Q: The target is an Asp23/Gls24 family envelope stress response protein from Streptomyces: MRGLVGELADVAAGVPGVARLTAVLGSRPVRVEDHDDPPGRHIEVHLAVGPGHHPLQVARAVREAVAEAATTDTPRPVTVAVLITETAARRRTSPVTVMSAPQ

The starting nanobody, numbered sequentially along its chain, is: QVQLVESGGRLVQTGGSLRLSCAASGDTFSIKSMGWFRQAPGKEREFVAAILWDEDFTYYADSVAGRFTISRDNAKNTVALQMNSLKPEDTAIYYCAASPHRFYFRGDAYWGQGTQVTVSS

This is the structural model for those sequences.
């Protein structure tokens, strides 16, 4: 049985252009924080973008896929931050954050 | 179940244009995104372009960005790929894909049989 974090990790890793999920400074590659006042679900995803893919397009696509998956079992508005820790061109940590509005 | 039928693949010269079409039928209300992938002989299938079914959010591989345009017609349950400035490297079988998820094409996505595009020098 896979929990929500595991399911979201599979979804993120399956978006075209994601080479792998990454851990940064001891952080897990996918983190979920639920809040009740005000209600919200915030998800953070860390990933490497593969060659031949534009990092910002990949981040937008991952945001859409993960937000959809995270919404199916909660009434909370969902936001997703995607941090790109590596690209094929540089092979170093270069965080790029893409945020969504609450849904 | 969803069935996908691609059409429009043919032989074209370098620099030419071609429009592929993909018609979806069956249980199409579950579709949330559609896309195009391609596979050249001896290579792995690679992503080309995708579009969300309910909004104008498109995503392209770098190799085709600026040359290819994905579009959809929800009334006809079709997605199209307009391919301009074609190069020999674009030669491949092009596959249409439909997903019940937004931009996630693994697992329970549906695939067509493919249409051959050949770009001659």
């Amino acid at each position: 049985m896979r929990g929500l974090v595991g399911e979201l990790a599979d979804v993120a890793a399956g978006v075209p252009g994601v080479a792998r999920l990454t851990a940064v400074l001891g952080s897990r590659p996918v983190r979920v924080e639920d809040h009740d006042d005000p209600p919200g679900r915030h998800i953070e995803v860390h990933l490497a973008v593969g060659p031949g893919h534009h990092p910002l397009q990949v981040a937008r696509a991952v945001r859409e896929a993960v937000a959809e998956a995270a919404t199916t079992d909660t009434p909370r508005p969902v936001t997703v931050a995607v941090l790109i820790t590596e690209t094929a061109a540089r092979r170093r940590t270069s965080p790029v954050t893409v945020m969504s509005a609450p849904q | 179940q969803v069935q996908l039928v691609e059409s429009g693949g043919r032989l074209v010269q370098t620099g030419g244009s071609l429009r592929l079409s993909c018609a979806a039928s069956g249980d199409t209300f579950s579709i949330k995104s559609m896309g195009w992938f391609r596979q050249a002989p001896g290579k792995e299938r690679e992503f080309v372009a995708a579009i969300l079914w309910d909004e104008d959010f498109t995503y392209y591989a770098d190799s085709v960005a600026g040359r290819f345009t994905i579009s959809r017609d929800n009334a006809k349950n079709t997605v199209a790929l307009q391919m301009n400035s074609l190069k020999p490297e674009d030669t491949a079988i092009y596959y249409c894909a439909a997903s019940p998820h937004r931009f996630y094409f693994r697992g329970d996505a549906y695939w067509g049989q493919g249409t051959q595009v050949t770009v001659s020098s």

A: Every structure and outcome here is predicted by computation, with no binding measured.

Q: What does F57Y+F103W do to the nanobody?

A: It scores far below the starting design. Originally, F57 in CDR2 rests against the target's R60 and E64, and F103 in CDR3 against A61 and E64 on the same helix. The variant cannot be placed reliably. Both mutations add bulk and a polar group, but their effects cannot be separated.

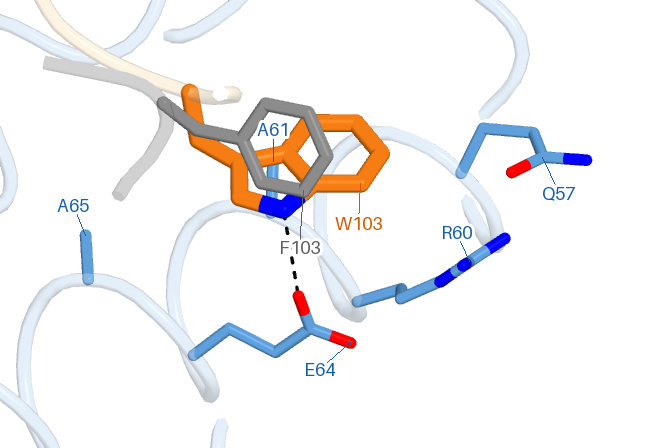
F103W near target Q57, R60, A61, E64 and A65, with the old side chain gray, the new one orange and target residues blue. Each close-up shows one of several predicted models, with close polar atoms joined by dashes; the text counts only contacts that most of the models share.

Q: And Y59T, in CDR2?

A: That is a poorer predicted binder than the start. Y59 hydrogen-bonds to the target's H53 and the backbone of P16, while lying against P16, Q57, V58 and A61. With threonine, the binding arrangement becomes uncertain. It keeps a hydroxyl, but is probably too short to span the target's loops and helix.

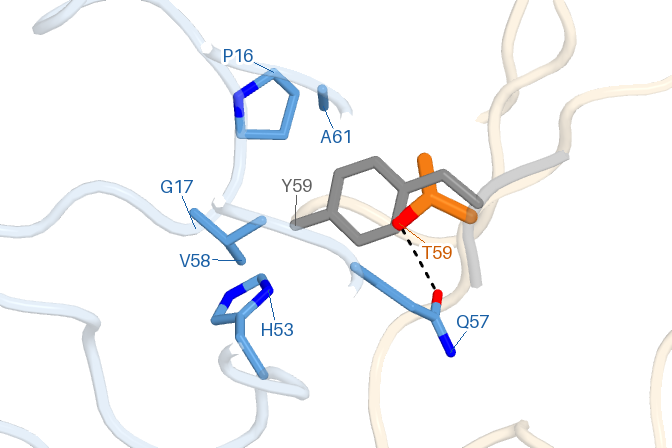
Y59T with target P16, H53, Q57, V58 and A61.

Q: How does Y104L+F105L fare?

A: It falls far below the start. In CDR3, Y104 covers the target's helical V11 and G14, while F105 only grazes G14 and P16. The leucine pair yields no dependable complex. Leucine is hydrophobic but lacks a ring's flat face, which might matter at either position.

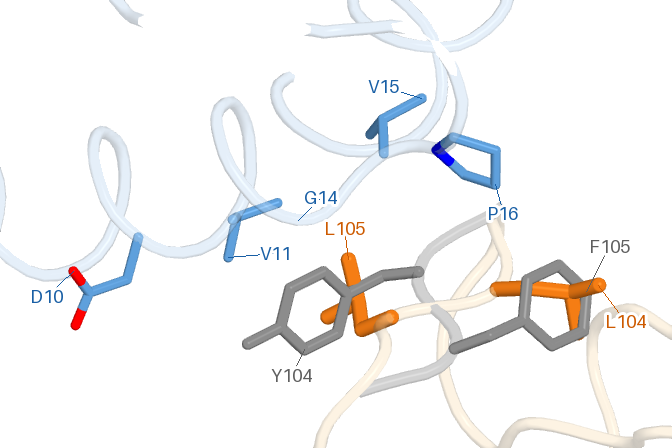
Y104L+F105L laid onto the earlier pose, with target D10, V11, G14, V15 and P16.

Q: What about H101R+G107E, also in CDR3?

A: This is a far better predicted binder and becomes the current lead. H101 only brushes the target's E68, and R101 lightly reaches E7, V11 and E68. Position 107 makes no lasting contact with either residue. Elsewhere, the binder's Y104 gains a hydrogen bond to target D10 and framework F37 meets P16, while Y59 loses its hold on H53 and its packing with P16 and V58. Arginine may suit the acidic surroundings, but the contacts neither explain so large a gain nor assign it to one mutation.

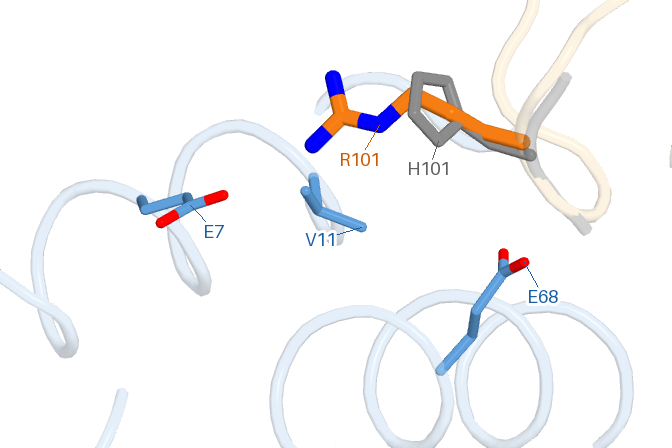
H101R with target E7, V11 and E68.

Q: What happens with K32R+Y59F?

A: The variant scores far below the current lead. K32 in CDR1 forms a salt bridge with target E68, and Y59 still hydrogen-bonds to the target's P16 backbone. No clear docking emerges after the change. Phenylalanine lacks the hydroxyl for that bond, and arginine reshapes the positive charge, so either could be responsible.

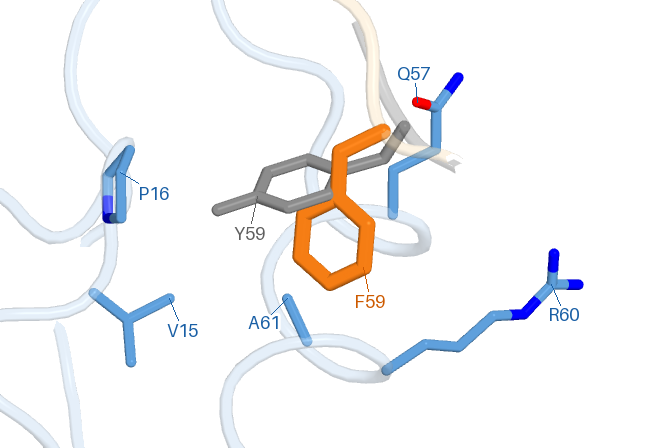
Y59F laid onto the earlier pose, with target V15, P16, Q57, R60 and A61.

Q: And F57I+Y59R?

A: It is a much poorer predicted binder. In the current lead, these CDR2 rings lie along the target helix at Q57, R60, A61 and E64. Without them, the nanobody's placement is unreliable. A new positive charge near target R60 could be unfavorable, though isoleucine may also contribute.

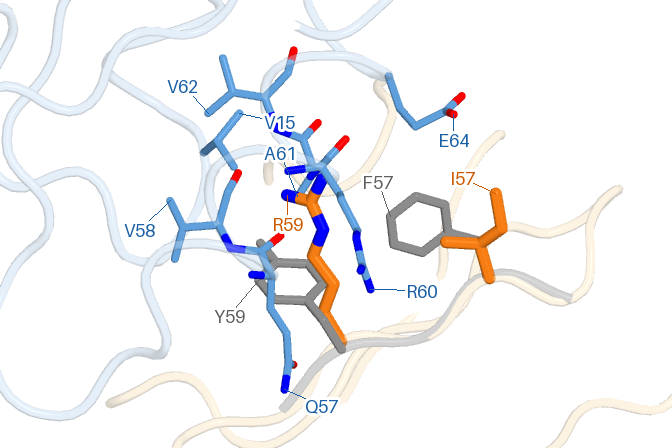
F57I+Y59R laid onto the earlier pose, with target Q57, V58, R60, A61 and E64.

Q: What does R102L do in CDR3?

A: It scores far below the current lead. R102 makes a salt bridge with target E64 and a backbone hydrogen bond to E68. Leucine touches both glutamates but makes neither bond, and the binder's L52 and F103 lose contact with E64. A purely hydrophobic side chain seems ill suited to this acidic patch.

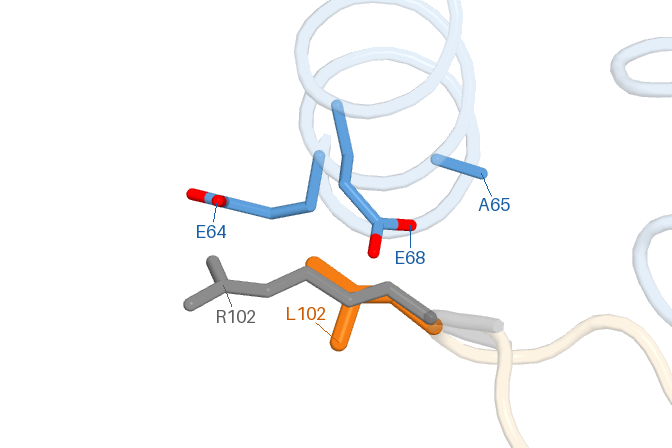
R102L with target E64, A65 and E68.

Q: How about Y104R?

A: That is a far poorer predicted binder. Y104 hydrogen-bonds to target D10 and covers D10, V11 and G14, whereas arginine retains only V11. Binder K32 also loses its packing against target E68. Despite the nearby aspartate, no salt bridge forms, and the long, charged chain probably fits this patch badly.

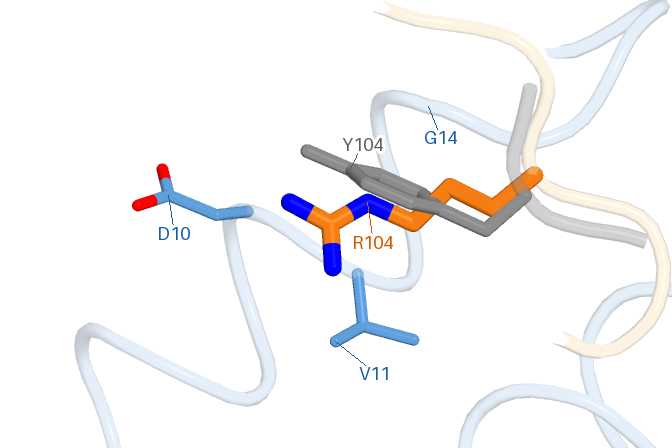
Y104R with target D10, V11 and G14.

Q: And R102N?

A: It scores above the current lead and replaces it. Asparagine gives up arginine's salt bridge and the bond to E68, but stays against target E64 and E68 and hydrogen-bonds to the E64 backbone. Binder Y59 regains target P16 and V58, while F37 and F105 lose P16. Since leucine also restores those Y59 contacts, the likelier lesson is that position 102 needs a hydrogen-bonding side chain, with charge optional.

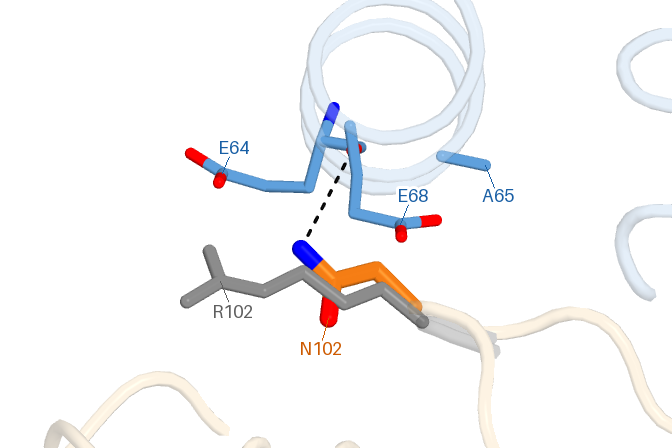
R102N with target E64, A65 and E68.

Q: What comes of Y59N+Y104E?

A: It scores far below the new lead. Y59 ties the target's P16 loop to the helix at Q57, V58 and A61, and Y104 covers D10, V11 and G14. The variant has no trustworthy bound structure. Asparagine may be too short, and glutamate may repel D10, but neither effect is isolated.

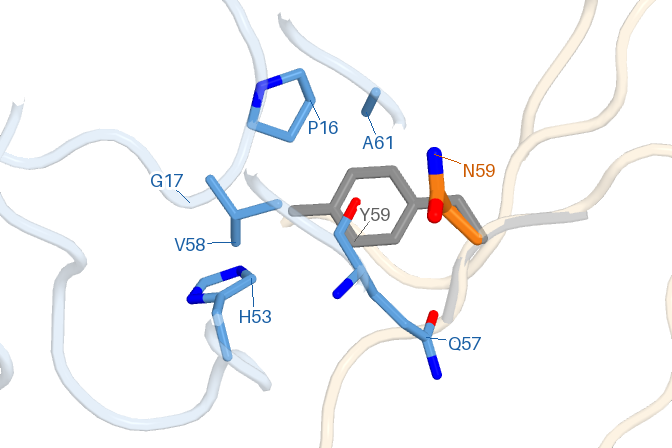
Y59N laid onto the earlier pose, with target P16, H53, Q57, V58 and A61.

Q: What about F105V?

A: It is a much poorer predicted binder. F105 only skims target P16, while V105 makes a backbone-to-backbone hydrogen bond with G14, and binder F57 gains target A61. These contacts do not explain the drop. The ring might help support CDR3's shape.

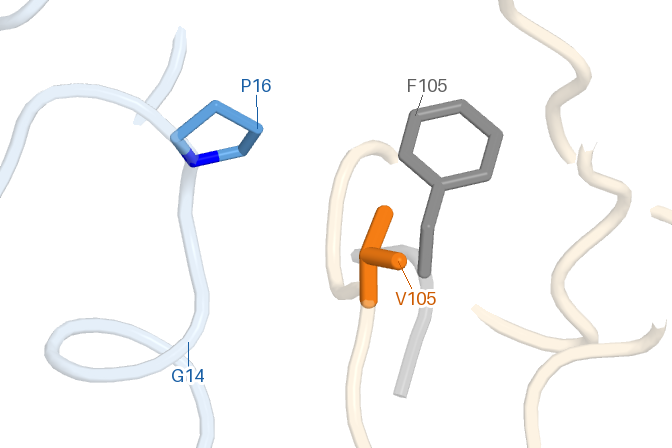
F105V with target G14 and P16.

Q: And F103G+Y104S?

A: It scores about level with the current lead, which stays. F103's contacts with target A61 and E64 give way to glycine's faint ones around G14, V15 and P16. Serine replaces Y104's broad coverage and D10 bond with a contact and hydrogen bond at V11, the bond going to its backbone. CDR2 contacts shift too. Perhaps the two small residues let CDR3 settle differently, offsetting the lost rings.

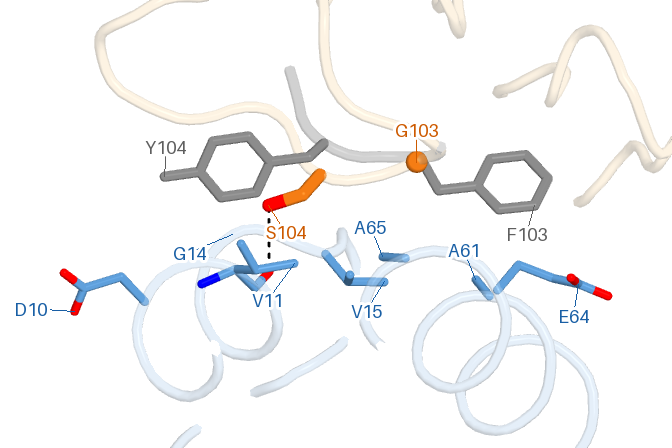
F103G+Y104S with target D10, V11, G14, V15, A61 and E64.

Q: How does F57M do?

A: It is a better predicted binder and takes over as the current lead. Phenylalanine touches target R60 and E64, while methionine keeps only E64, and binder D62 loses its packing against target H54. The contacts offer no clear reason for the gain, though a slim, flexible chain may fit this helix more easily.

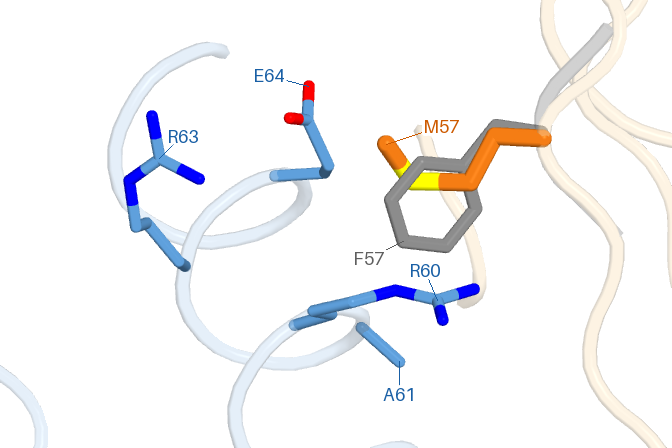
F57M with target R60, A61, R63 and E64.

Q: What is the effect of Y59E?

A: It scores far below the current lead. Y59 now nestles among target P16, H53, Q57, V58 and A61, still bonded to the P16 backbone. With glutamate, no convincing complex forms. It probably cannot donate that hydrogen bond, and it brings charge into a partly hydrophobic site.

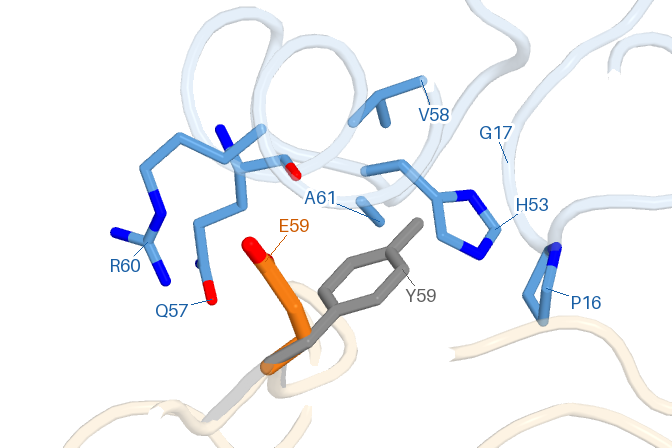
Y59E laid onto the earlier pose, with target P16, H53, Q57, V58 and A61.

Q: And Y59R+F103L?

A: This is a far poorer predicted binder. The original rings both touch target A61, with Y59 extending to P16 and F103 to E64. The variant's position on the target is unresolved. Losing Y59 fits the earlier pattern, but this pair cannot show how much each mutation costs.

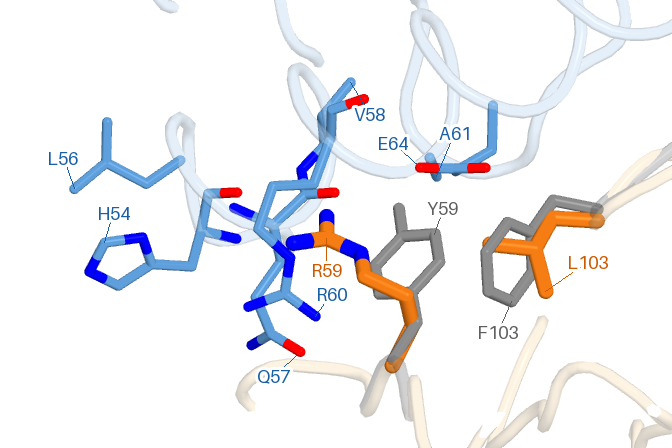
Y59R+F103L laid onto the earlier pose, with target Q57, V58, R60, A61 and E64.

Q: What about Y59W+N102D?

A: It lands far below the current lead. Y59 and N102 hydrogen-bond to the target backbone at P16 and E64, respectively, and the variant has no reliable fit. Tryptophan is bulkier and lacks the hydroxyl, while aspartate puts a negative charge beside target E64 and E68. Either could do the damage.

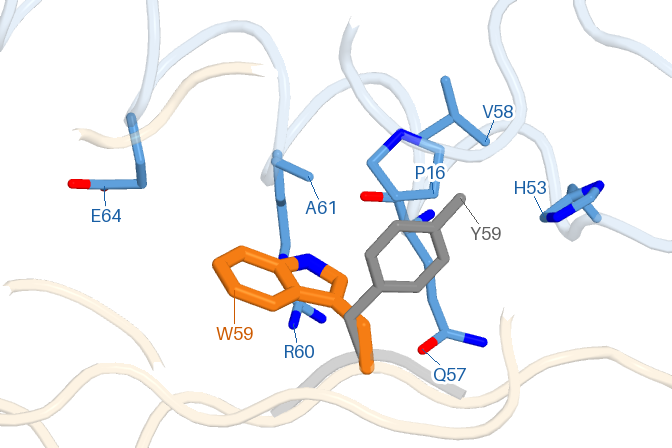
Y59W laid onto the earlier pose, with target P16, H53, Q57, V58 and A61.

Q: What does T58S do in CDR2?

A: It scores roughly the same and is not carried forward. Threonine just brushes target Q57 and R60, and serine makes no persistent contact. Binder F37 and F105 pick up target P16 as Y59 loses packing there and at V58. The lost methyl group seems to matter little.

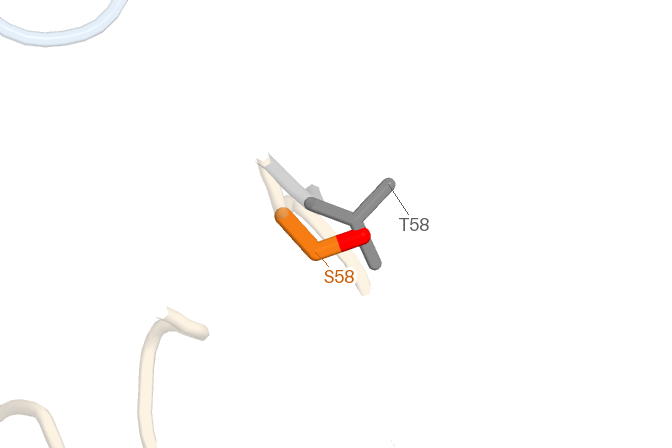
T58S, with no target residue close enough to be drawn.

Q: And M57W?

A: It is a poorer predicted binder than the current lead. Methionine lies against target E64, while tryptophan rests on R60 instead. Methionine's edge over both phenylalanine and tryptophan suggests that this spot favors flexibility over aromatic bulk.

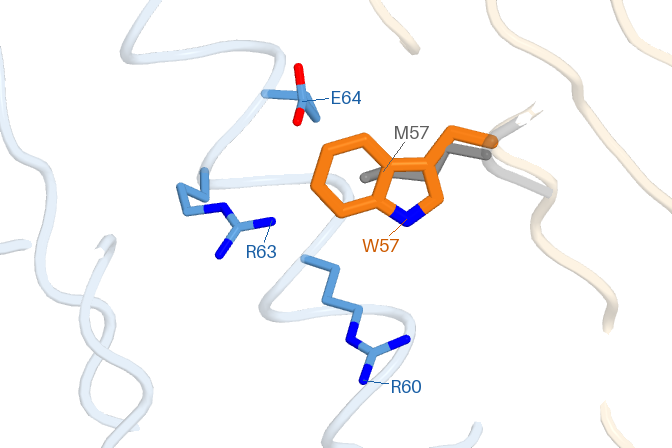
M57W with target R60, R63 and E64.

Q: How does F103L fare alone?

A: It scores far below the current lead. F103 sits against target A61 and E64, and with leucine the docking becomes uncertain. A branched chain may be a poor stand-in for the flat ring. The ring is not always required, however, since glycine is tolerated alongside Y104S.

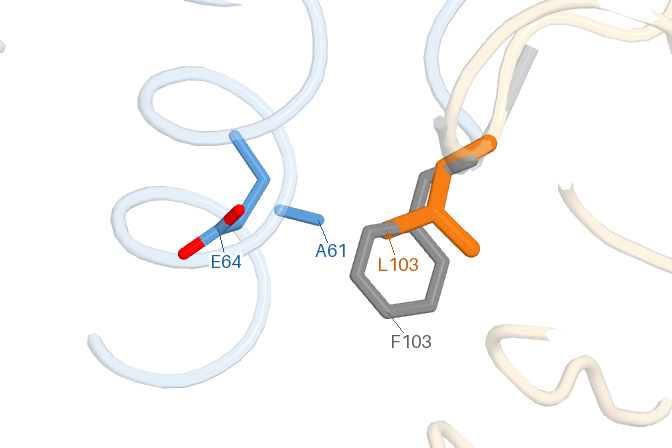
F103L with target A61 and E64.

Q: Which design comes out best overall?

A: The one carrying F57M+H101R+R102N+G107E, which scores far above the start and has a confidently predicted interface: QVQLVESGGRLVQTGGSLRLSCAASGDTFSIKSMGWFRQAPGKEREFVAAILWDEDMTYYADSVAGRFTISRDNAKNTVALQMNSLKPEDTAIYYCAASPRNFYFREDAYWGQGTQVTVSS

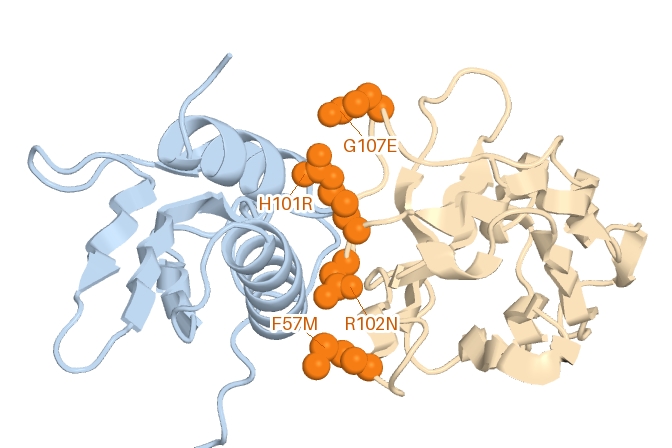
The final complex, with the target pale blue, the binder pale orange and the side chains that differ from the start as orange spheres.

Q: What does this target want from a binder?

A: The predictions favor tyrosine at binder position 59, filling the space between the target's P16 loop and the helix at Q57 to A61. Every variant replacing it scores lower, though only threonine and glutamate appear alone. At the target's acidic E64 and E68, they favor hydrogen-bonding asparagine at 102 and flexible methionine at 57, with the R101 and E107 pair in CDR3.

F103 against target A61 and E64, Y104 over V11 and G14, and F105 are best kept, although glycine and serine together can stand in at 103 and 104. Binder K32 forms a salt bridge to target E68, and framework F47, Y60 and D62 hold P16, Q57 and the G52 to H54 loop, but their individual importance is untested.

The predictions disfavor tryptophan at 57, leucine at 102 or 103, arginine at 104 and valine at 105.